# Designing a minibinder against the helicase RecG

Target, ATP-dependent DNA helicase RecG from Actinomycetota (possibly a single domain): MALKKFLDKLTKPVHEIDRAALVEWSEESRAVPIDQIKMRETVFIAGEISSVRLVPRAHSAALEVTVKDGRGSVTAVFLGRRTIPGLNTGRRLMLEGVPFRQNARVVFMNPVYRIIARGTAT

Starting binder, 63 residues: MERFSPPQSPEEKKEMIEEFKEAGKSSKESAEVFKKVAEQQYANGILTEDELSEILEAIFFPN

Structure prediction before any mutation:
Amino acid sequence: MALKKFLDKLTKPVHEIDRAALVEWSEESRAVPIDQIKMRETVFIAGEISSVRLVPRAHSAALEVTVKDGRGSVTAVFLGRRTIPGLNTGRRLMLEGVPFRQNARVVFMNPVYRIIARGTAT
Amino acid sequence: MERFSPPQSPEEKKEMIEEFKEAGKSSKESAEVFKKVAEQQYANGILTEDELSEILEAIFFPN
């Protein structure tokens, strides 16, 4: 049925179209580009949430959030959290914490964060 | 319309502390990372001094 394919085009992945805007916004936020962060030093980054998943742990659960700024990707892991209101794919997020490498990915454990409300100007 | 990190519940904090202790024991590299993370949580007022000591003792002086 061609209608469903047409509707899928209308819901096109916004992040591919808006990558340049995301890069610009992150630079305006004075964030360090993700591809230039230094491991084990406190850093401020700003990006868009590309995935959120709940991962079971021995004593609890962890919320894992992937954040992209158009230049790279990090994972914020929130140990002891099962949900965080407003933490959804497509939302812009600012993080401050200490990144380290874990299993070929860059991870922030329990960083300080701010979720950017949709429609925020400048 | 930015939001700060919301405060953790007491139960969420207990779970975080136990996870820090367990994750910090998994290797020497993890111990260093979780020491630094726990110290930041203390500096940010999220952990008390007693809670930080509990985590560090579990990681570096197990058993």

The target's site combines nonpolar residues (Phe78, Leu79, Val98, Phe100, Met109, Val112) with arginines at 40, 57, 81 and 82. The binder meets it with an N-terminal loop near target Tyr113, helix 1 along Ser60 and Leu79, and helix 2 across Phe100 and Met109.

All verdicts on binding come from computed assessments of modelled structures, and nothing here is measured. Each trial makes replacements in the binder and is compared with the reference, the best design so far.

## Trial 1

Q: What do Glu2 to Thr and Glu12 to Lys do?

A: Predicted binding is about the same. Thr2 packs on target Val112, while Lys12 gives up the salt bridge to target Arg81 and rests against Gly80 and Arg82. Gains elsewhere, including a backbone hydrogen bond from binder Arg3 to target Tyr113, may compensate. The starting design remains the reference.

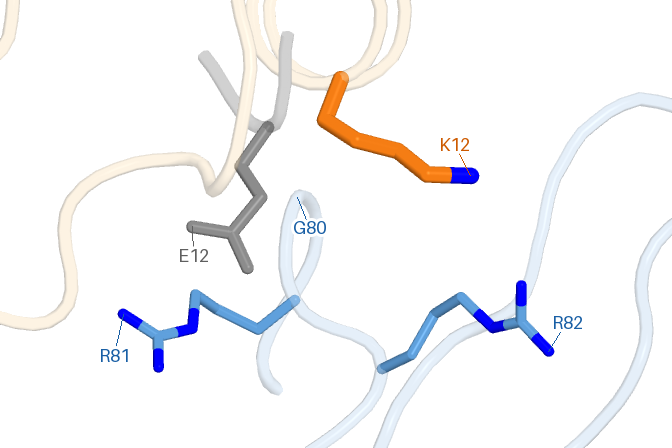
Glu12 to Lys beside target Gly80, Arg81 and Arg82, with the old side chain gray, the new one orange and target residues blue. Throughout, dashed lines are the polar contacts of just the one model drawn; the discussion ignores those that don't recur across predictions.

## Trial 2

Q: How do Glu19 to Tyr and Gln40 to Tyr fare?

A: They are predicted to destabilize the complex and are dropped. Glu19 hydrogen-bonds to target Ser60 and the His59 backbone, whereas Gln40 only grazes the target. An aromatic ring may disrupt those bonds, but the variant has no reliable placement to show it.

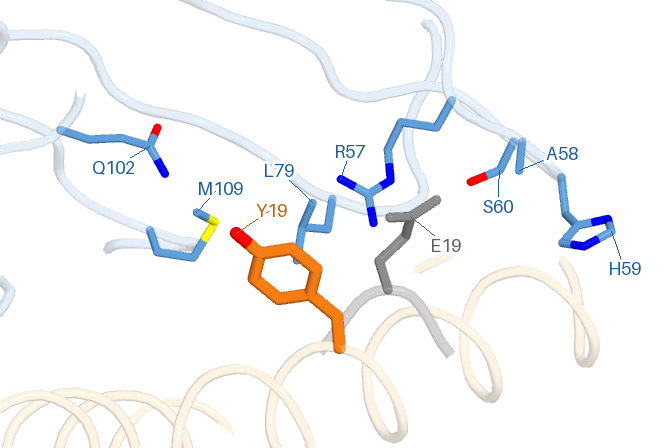
Glu19 to Tyr near target Arg57, His59, Ser60 and Leu79.

## Trial 3

Q: What follows from Arg3 to Tyr with Lys36 to Glu?

A: The pair comes out behind in the prediction and is not kept. In the reference, Arg3 brushes target Tyr113 and Lys36 packs on target Val98. Both replacements remove positive charge, but with the new pose uncertain, the cause is unclear.

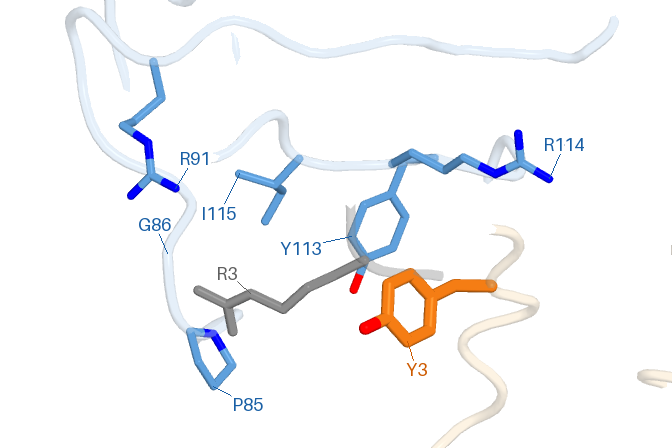
Arg3 to Tyr, overlaid on the reference pose, near target Tyr113 and Arg114.

## Trial 4

Q: What about Gln8 to Asn and Phe20 to Asn?

A: This variant is predicted to bind much more weakly and is discarded. Gln8 lies against target Arg81, and Phe20 against Leu79 and Asn110. No dependable pose emerges. Losing a large nonpolar ring beside Leu79 is a plausible cause, though Asn8 may contribute.

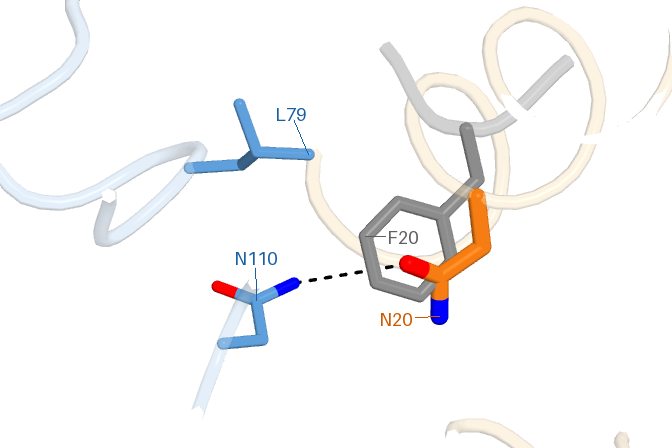
Phe20 to Asn beside target Leu79 and Asn110.

## Trial 5

Q: How does the binder take Met16 to Trp and Lys36 to Gly?

A: They are expected to hurt badly, so the reference stands. Met16 packs on target Asn110 and Lys36 on Val98. Tryptophan may crowd the interface, and glycine removes a side chain and tends to loosen helices, but the variant's placement is too uncertain to check either idea.

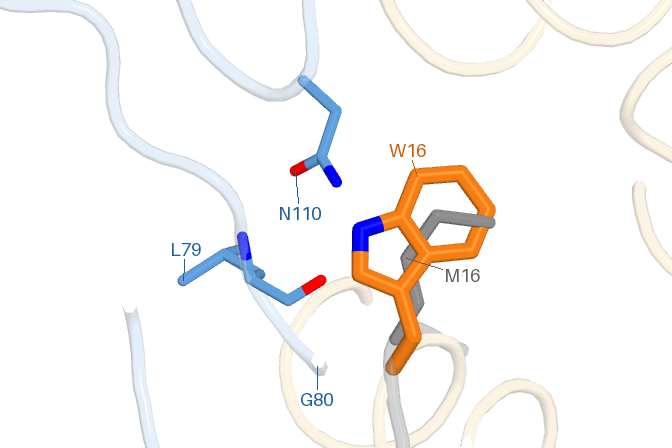
Met16 to Trp, overlaid on the reference pose, near target Leu79, Gly80 and Asn110.

## Trial 6

Q: What does Ser30 to Ile do alone?

A: It is predicted to destabilize the complex and is left out. Ser30, in helix 2, has no consistent target contact, and the variant cannot be placed confidently. The contacts do not explain this result.

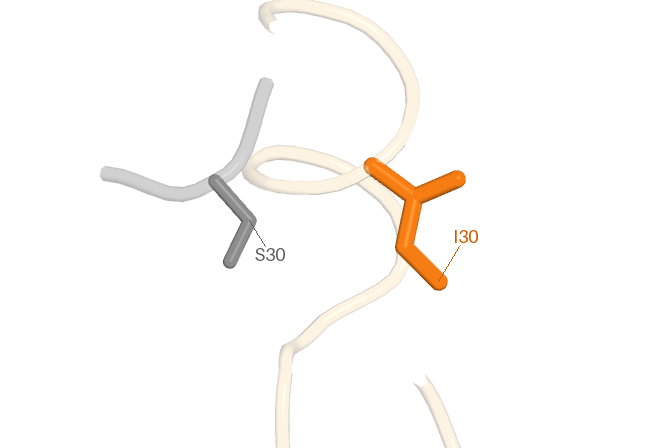
Ser30 to Ile, overlaid on the reference pose, with no target residue close enough to draw.

## Trial 7

Q: And Pro7 to Trp?

A: It falls behind in the prediction and is not adopted. Pro7 only skims target Arg81, and the variant's pose is unresolved. Proline restricts the backbone, so it may matter for the loop's shape.

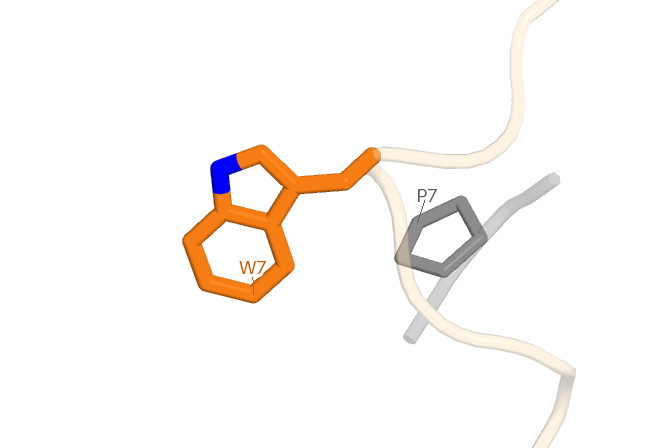
Pro7 to Trp, overlaid on the reference pose, with no target residue close enough to draw.

## Trial 8

Q: What happens with Arg3 to Val and Glu19 to Trp?

A: Weaker binding is predicted, and neither is retained. Arg3 has little target contact, while Glu19 sits among target Arg57, His59, Ser60 and Leu79. A large ring may fit poorly there, as suspected in trial 2, but both trials lack a trustworthy pose and include a second replacement.

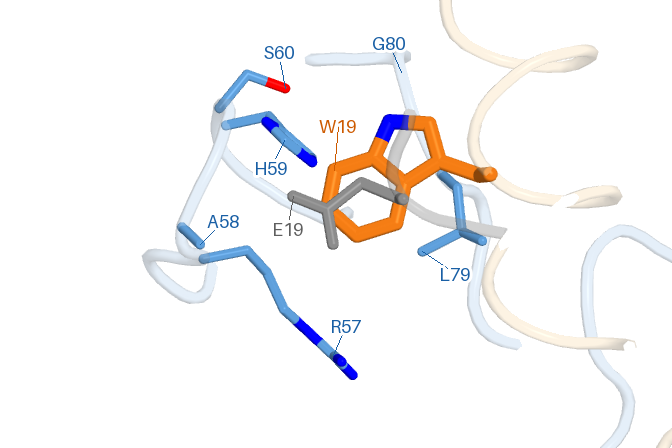
Glu19 to Trp near target Arg57, His59, Ser60 and Leu79.

## Trial 9

Q: Do Glu2 to Ser and Glu12 to Asp make a difference?

A: The prediction is essentially level, and the reference stays. Ser2 makes only glancing contact. The shorter Asp12 packs on target Gly80 without the Arg81 salt bridge, while binder Arg3 gains a backbone hydrogen bond to target Tyr113. As in trial 1, the bridge seems replaceable.

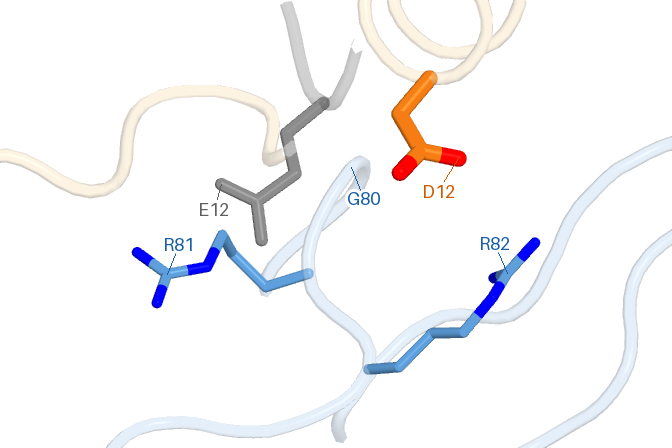
Glu12 to Asp beside target Gly80, Arg81 and Arg82.

## Trial 10

Q: What is the effect of Val33 to Asp and Val37 to Met?

A: Together they are expected to hurt and are set aside. The valines pack on target Phe100 and Met109, respectively. Burying a charge against Phe100 could be costly, and methionine needs more room than valine, but no firm pose confirms either explanation.

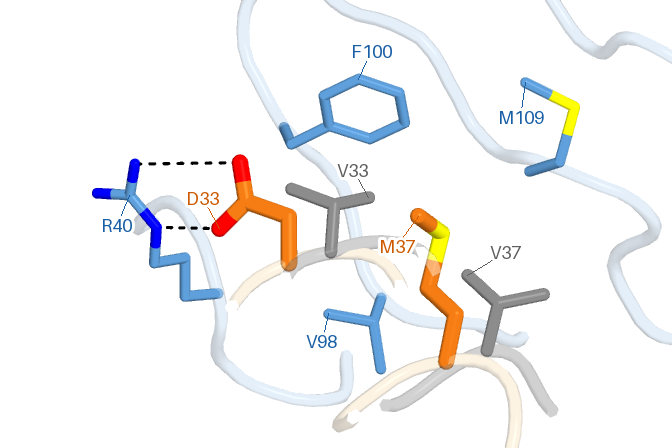
Val33 to Asp and Val37 to Met near target Arg40, Val98, Phe100 and Met109.

## Trial 11

Q: What does Phe34 to Leu do alone?

A: It is predicted to stabilize the complex and becomes the reference. Phe34 touches target Leu79 and Met109; Leu34 keeps only Met109, but binder Glu29 and Ser30 now pack on target Phe100. The smaller nonpolar side chain may let helix 2 settle closer.

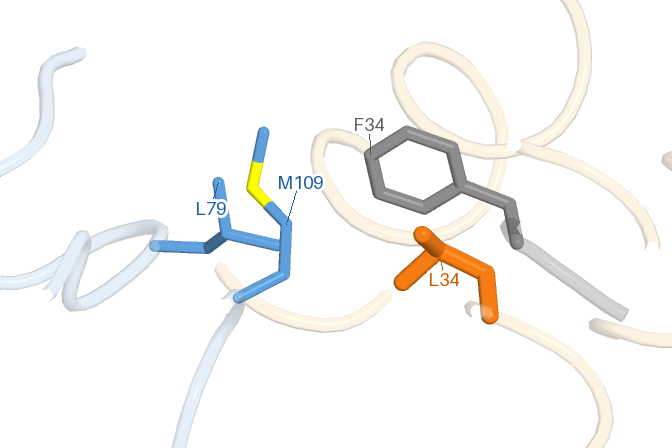
Phe34 to Leu beside target Leu79 and Met109.

## Trial 12

Q: How do Gln8 to Glu and Glu19 to His compare with this reference?

A: They come out behind in the prediction and are dropped. Glu8 gains a salt bridge to target Arg81 and a backbone hydrogen bond to Gly80. His19 hydrogen-bonds to target Ser60 but loses Glu19's current salt bridge to Arg57 and its bonds to the His59 and Ser60 backbone. Those losses may outweigh the gains.

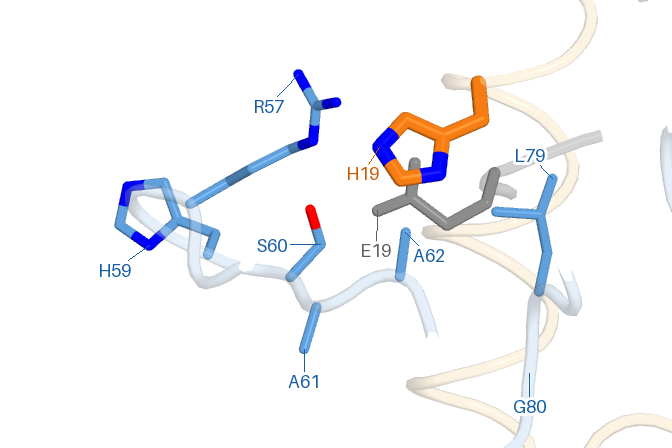
Glu19 to His among target Arg57, His59, Ser60 and Leu79.

## Trial 13

Q: What comes of Ser5 to Asn with Ala23 to Ile?

A: The variant is predicted to bind much more tightly and becomes the reference. Ser5 rests on target Tyr113, whereas Asn5 packs on Phe78 and Arg81 and hydrogen-bonds to the Leu79 backbone. Ala23 hardly reaches the target, while Ile23 packs on Phe100 and Met109, although binder Leu34 loses its Met109 contact. A polar anchor and fuller nonpolar packing could both contribute.

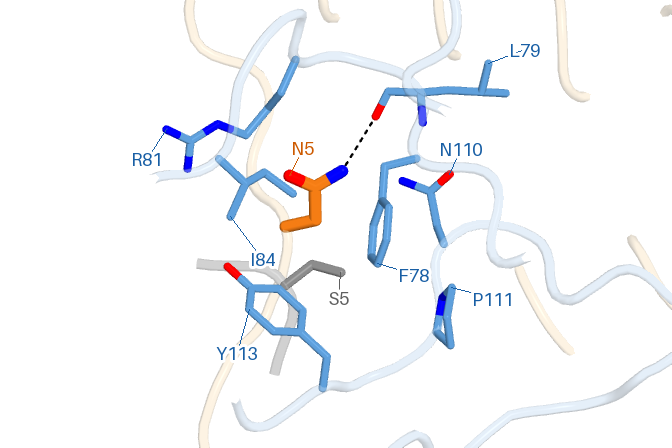
Ser5 to Asn near target Phe78, Leu79, Arg81 and Tyr113.

## Trial 14

Q: What about Glu19 to Leu and Asn44 to Phe?

A: The pair is predicted to destabilize the complex and is not kept. Phe44 packs on target Val112, which Asn44 only grazes. Leu19 still touches target Arg57 and Leu79 but cannot make Glu19's hydrogen bond to the His59 backbone, and binder Asn5 loses its bond to Leu79. The extra packing apparently does not repay these losses.

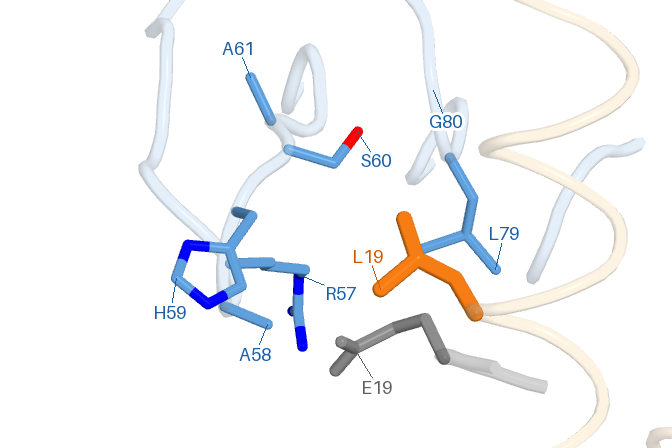
Glu19 to Leu near target Arg57, His59, Ser60 and Leu79.

## Trial 15

Q: What if Glu19 to Leu is paired with Tyr42 to Arg?

A: This variant lands far behind in the prediction and is discarded. Leu19 again lacks the bond to target His59, and binder Gln8, Glu12 and Met16 lose contacts with target Gly80. Neither residue at 42 touches the target consistently, so any effect there may be indirect, perhaps through the binder's fold.

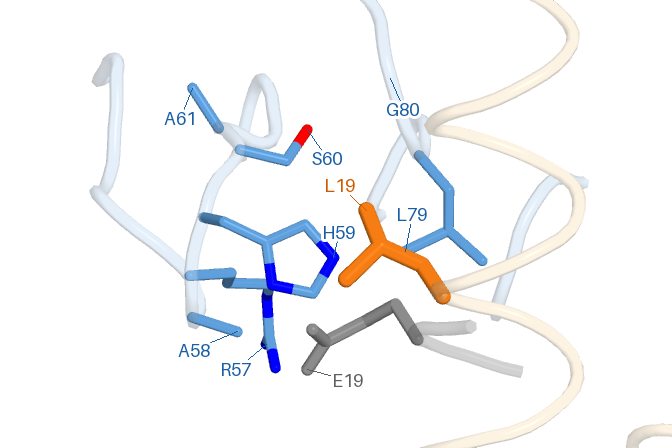
Glu19 to Leu among target Arg57, Ser60, Leu79 and Gly80.

## Trial 16

Q: What does Val37 to Gln do alone?

A: It is expected to hurt, so valine stays. Gln37 trades packing on target Met109 for hydrogen bonds to the Val98 and Asn110 backbone, and binder Arg3 and Phe4 lose their hold on target Tyr113 and Val112. Taken with trial 10, this suggests a compact nonpolar residue suits the position.

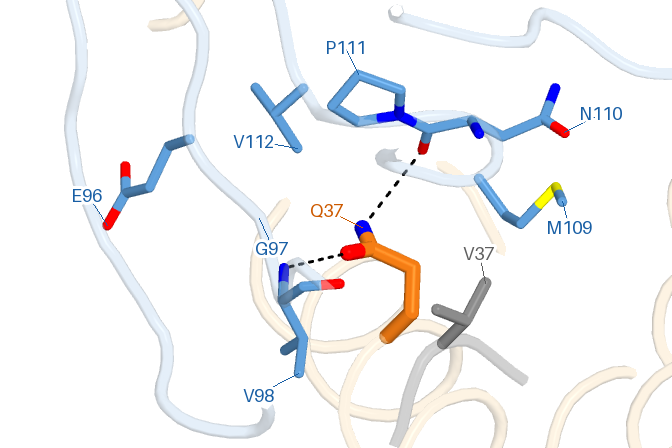
Val37 to Gln near target Val98, Met109 and Asn110.

## Trial 17

Q: And Phe4 to Tyr?

A: Predicted binding is about unchanged, and Phe4 is retained. Both rings pack on target Val112, and the added hydroxyl finds no evident partner.

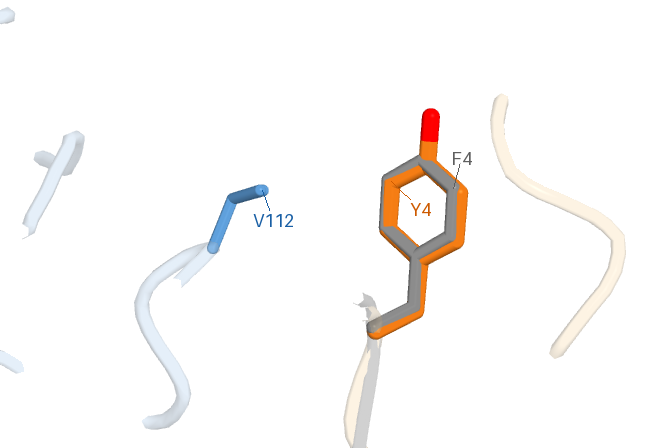
Phe4 to Tyr beside target Val112.

## Trial 18

Q: How do Pro6 to Lys and Glu19 to Gln fare?

A: They are predicted to stabilize the complex, and both are carried forward. Pro6 only brushes the target, while Lys6 hydrogen-bonds through its backbone to target Arg81. Gln19 exchanges the bond to target His59 for bonds to Ser60 and the Ala61 and Gly80 backbone, probably because an amide can both donate and accept. Binder Asn5 also gains a hydrogen bond to target Asn110. Neither replacement can be credited alone.

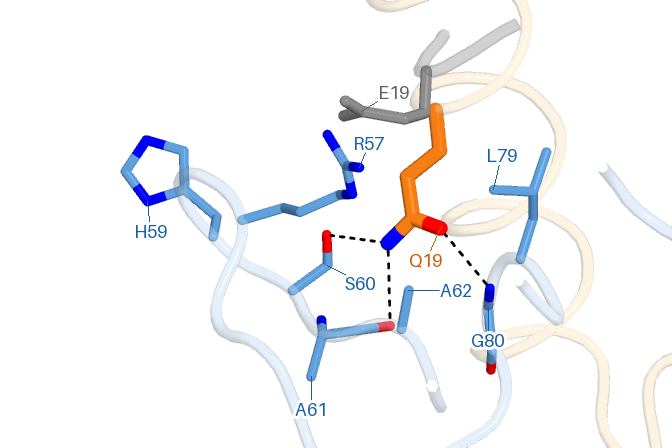
Glu19 to Gln among target Arg57, Ser60, Ala61, Leu79 and Gly80.

## What the predictions favor

The best design carries Ser5 to Asn, Pro6 to Lys, Glu19 to Gln, Ala23 to Ile and Phe34 to Leu. It comes out far ahead of the start in the prediction, with a confidently modelled interface.

Final binder: MERFNKPQSPEEKKEMIEQFKEIGKSSKESAEVLKKVAEQQYANGILTEDELSEILEAIFFPN

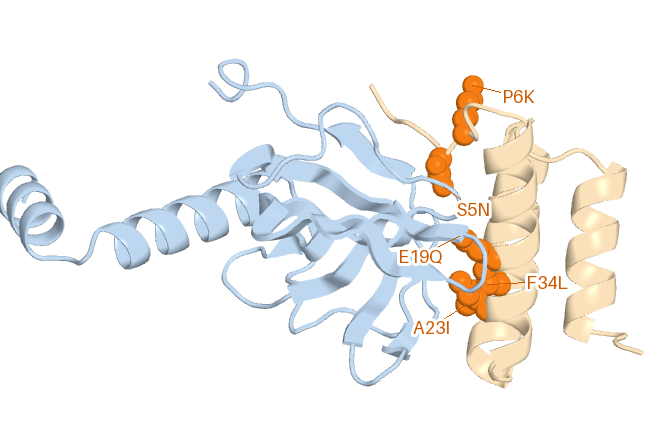
The final complex, with the target pale blue, the binder pale orange and side chains that differ from the start as orange spheres.

The predictions favor nonpolar cover for target Leu79, Phe100 and Met109, supplied by binder Met16, Phe20, Ile23, Val33 and Leu34. Size seems to matter: leucine is preferred to phenylalanine at 34, and valine is the best residue tried at 37.

Beside that patch, the favored design places amides where the target offers backbone partners: binder Asn5 at Leu79, and Gln19 at Ala61 and Gly80. Its loop pairs backbones with target Tyr113 and lays an aromatic ring at position 4 on Val112. Binder Glu12, Glu15 and Glu32 form salt bridges with target Arg81, Arg82 and Arg40, though position 12 appears tolerant.

The predictions argue against Trp7, Ile30 and Gln37 in the binder. Aromatic rings or leucine at 19, polar residues at 20 or 33, tryptophan at 16 and loss of Lys36 also look unfavorable, although each appears only alongside another replacement.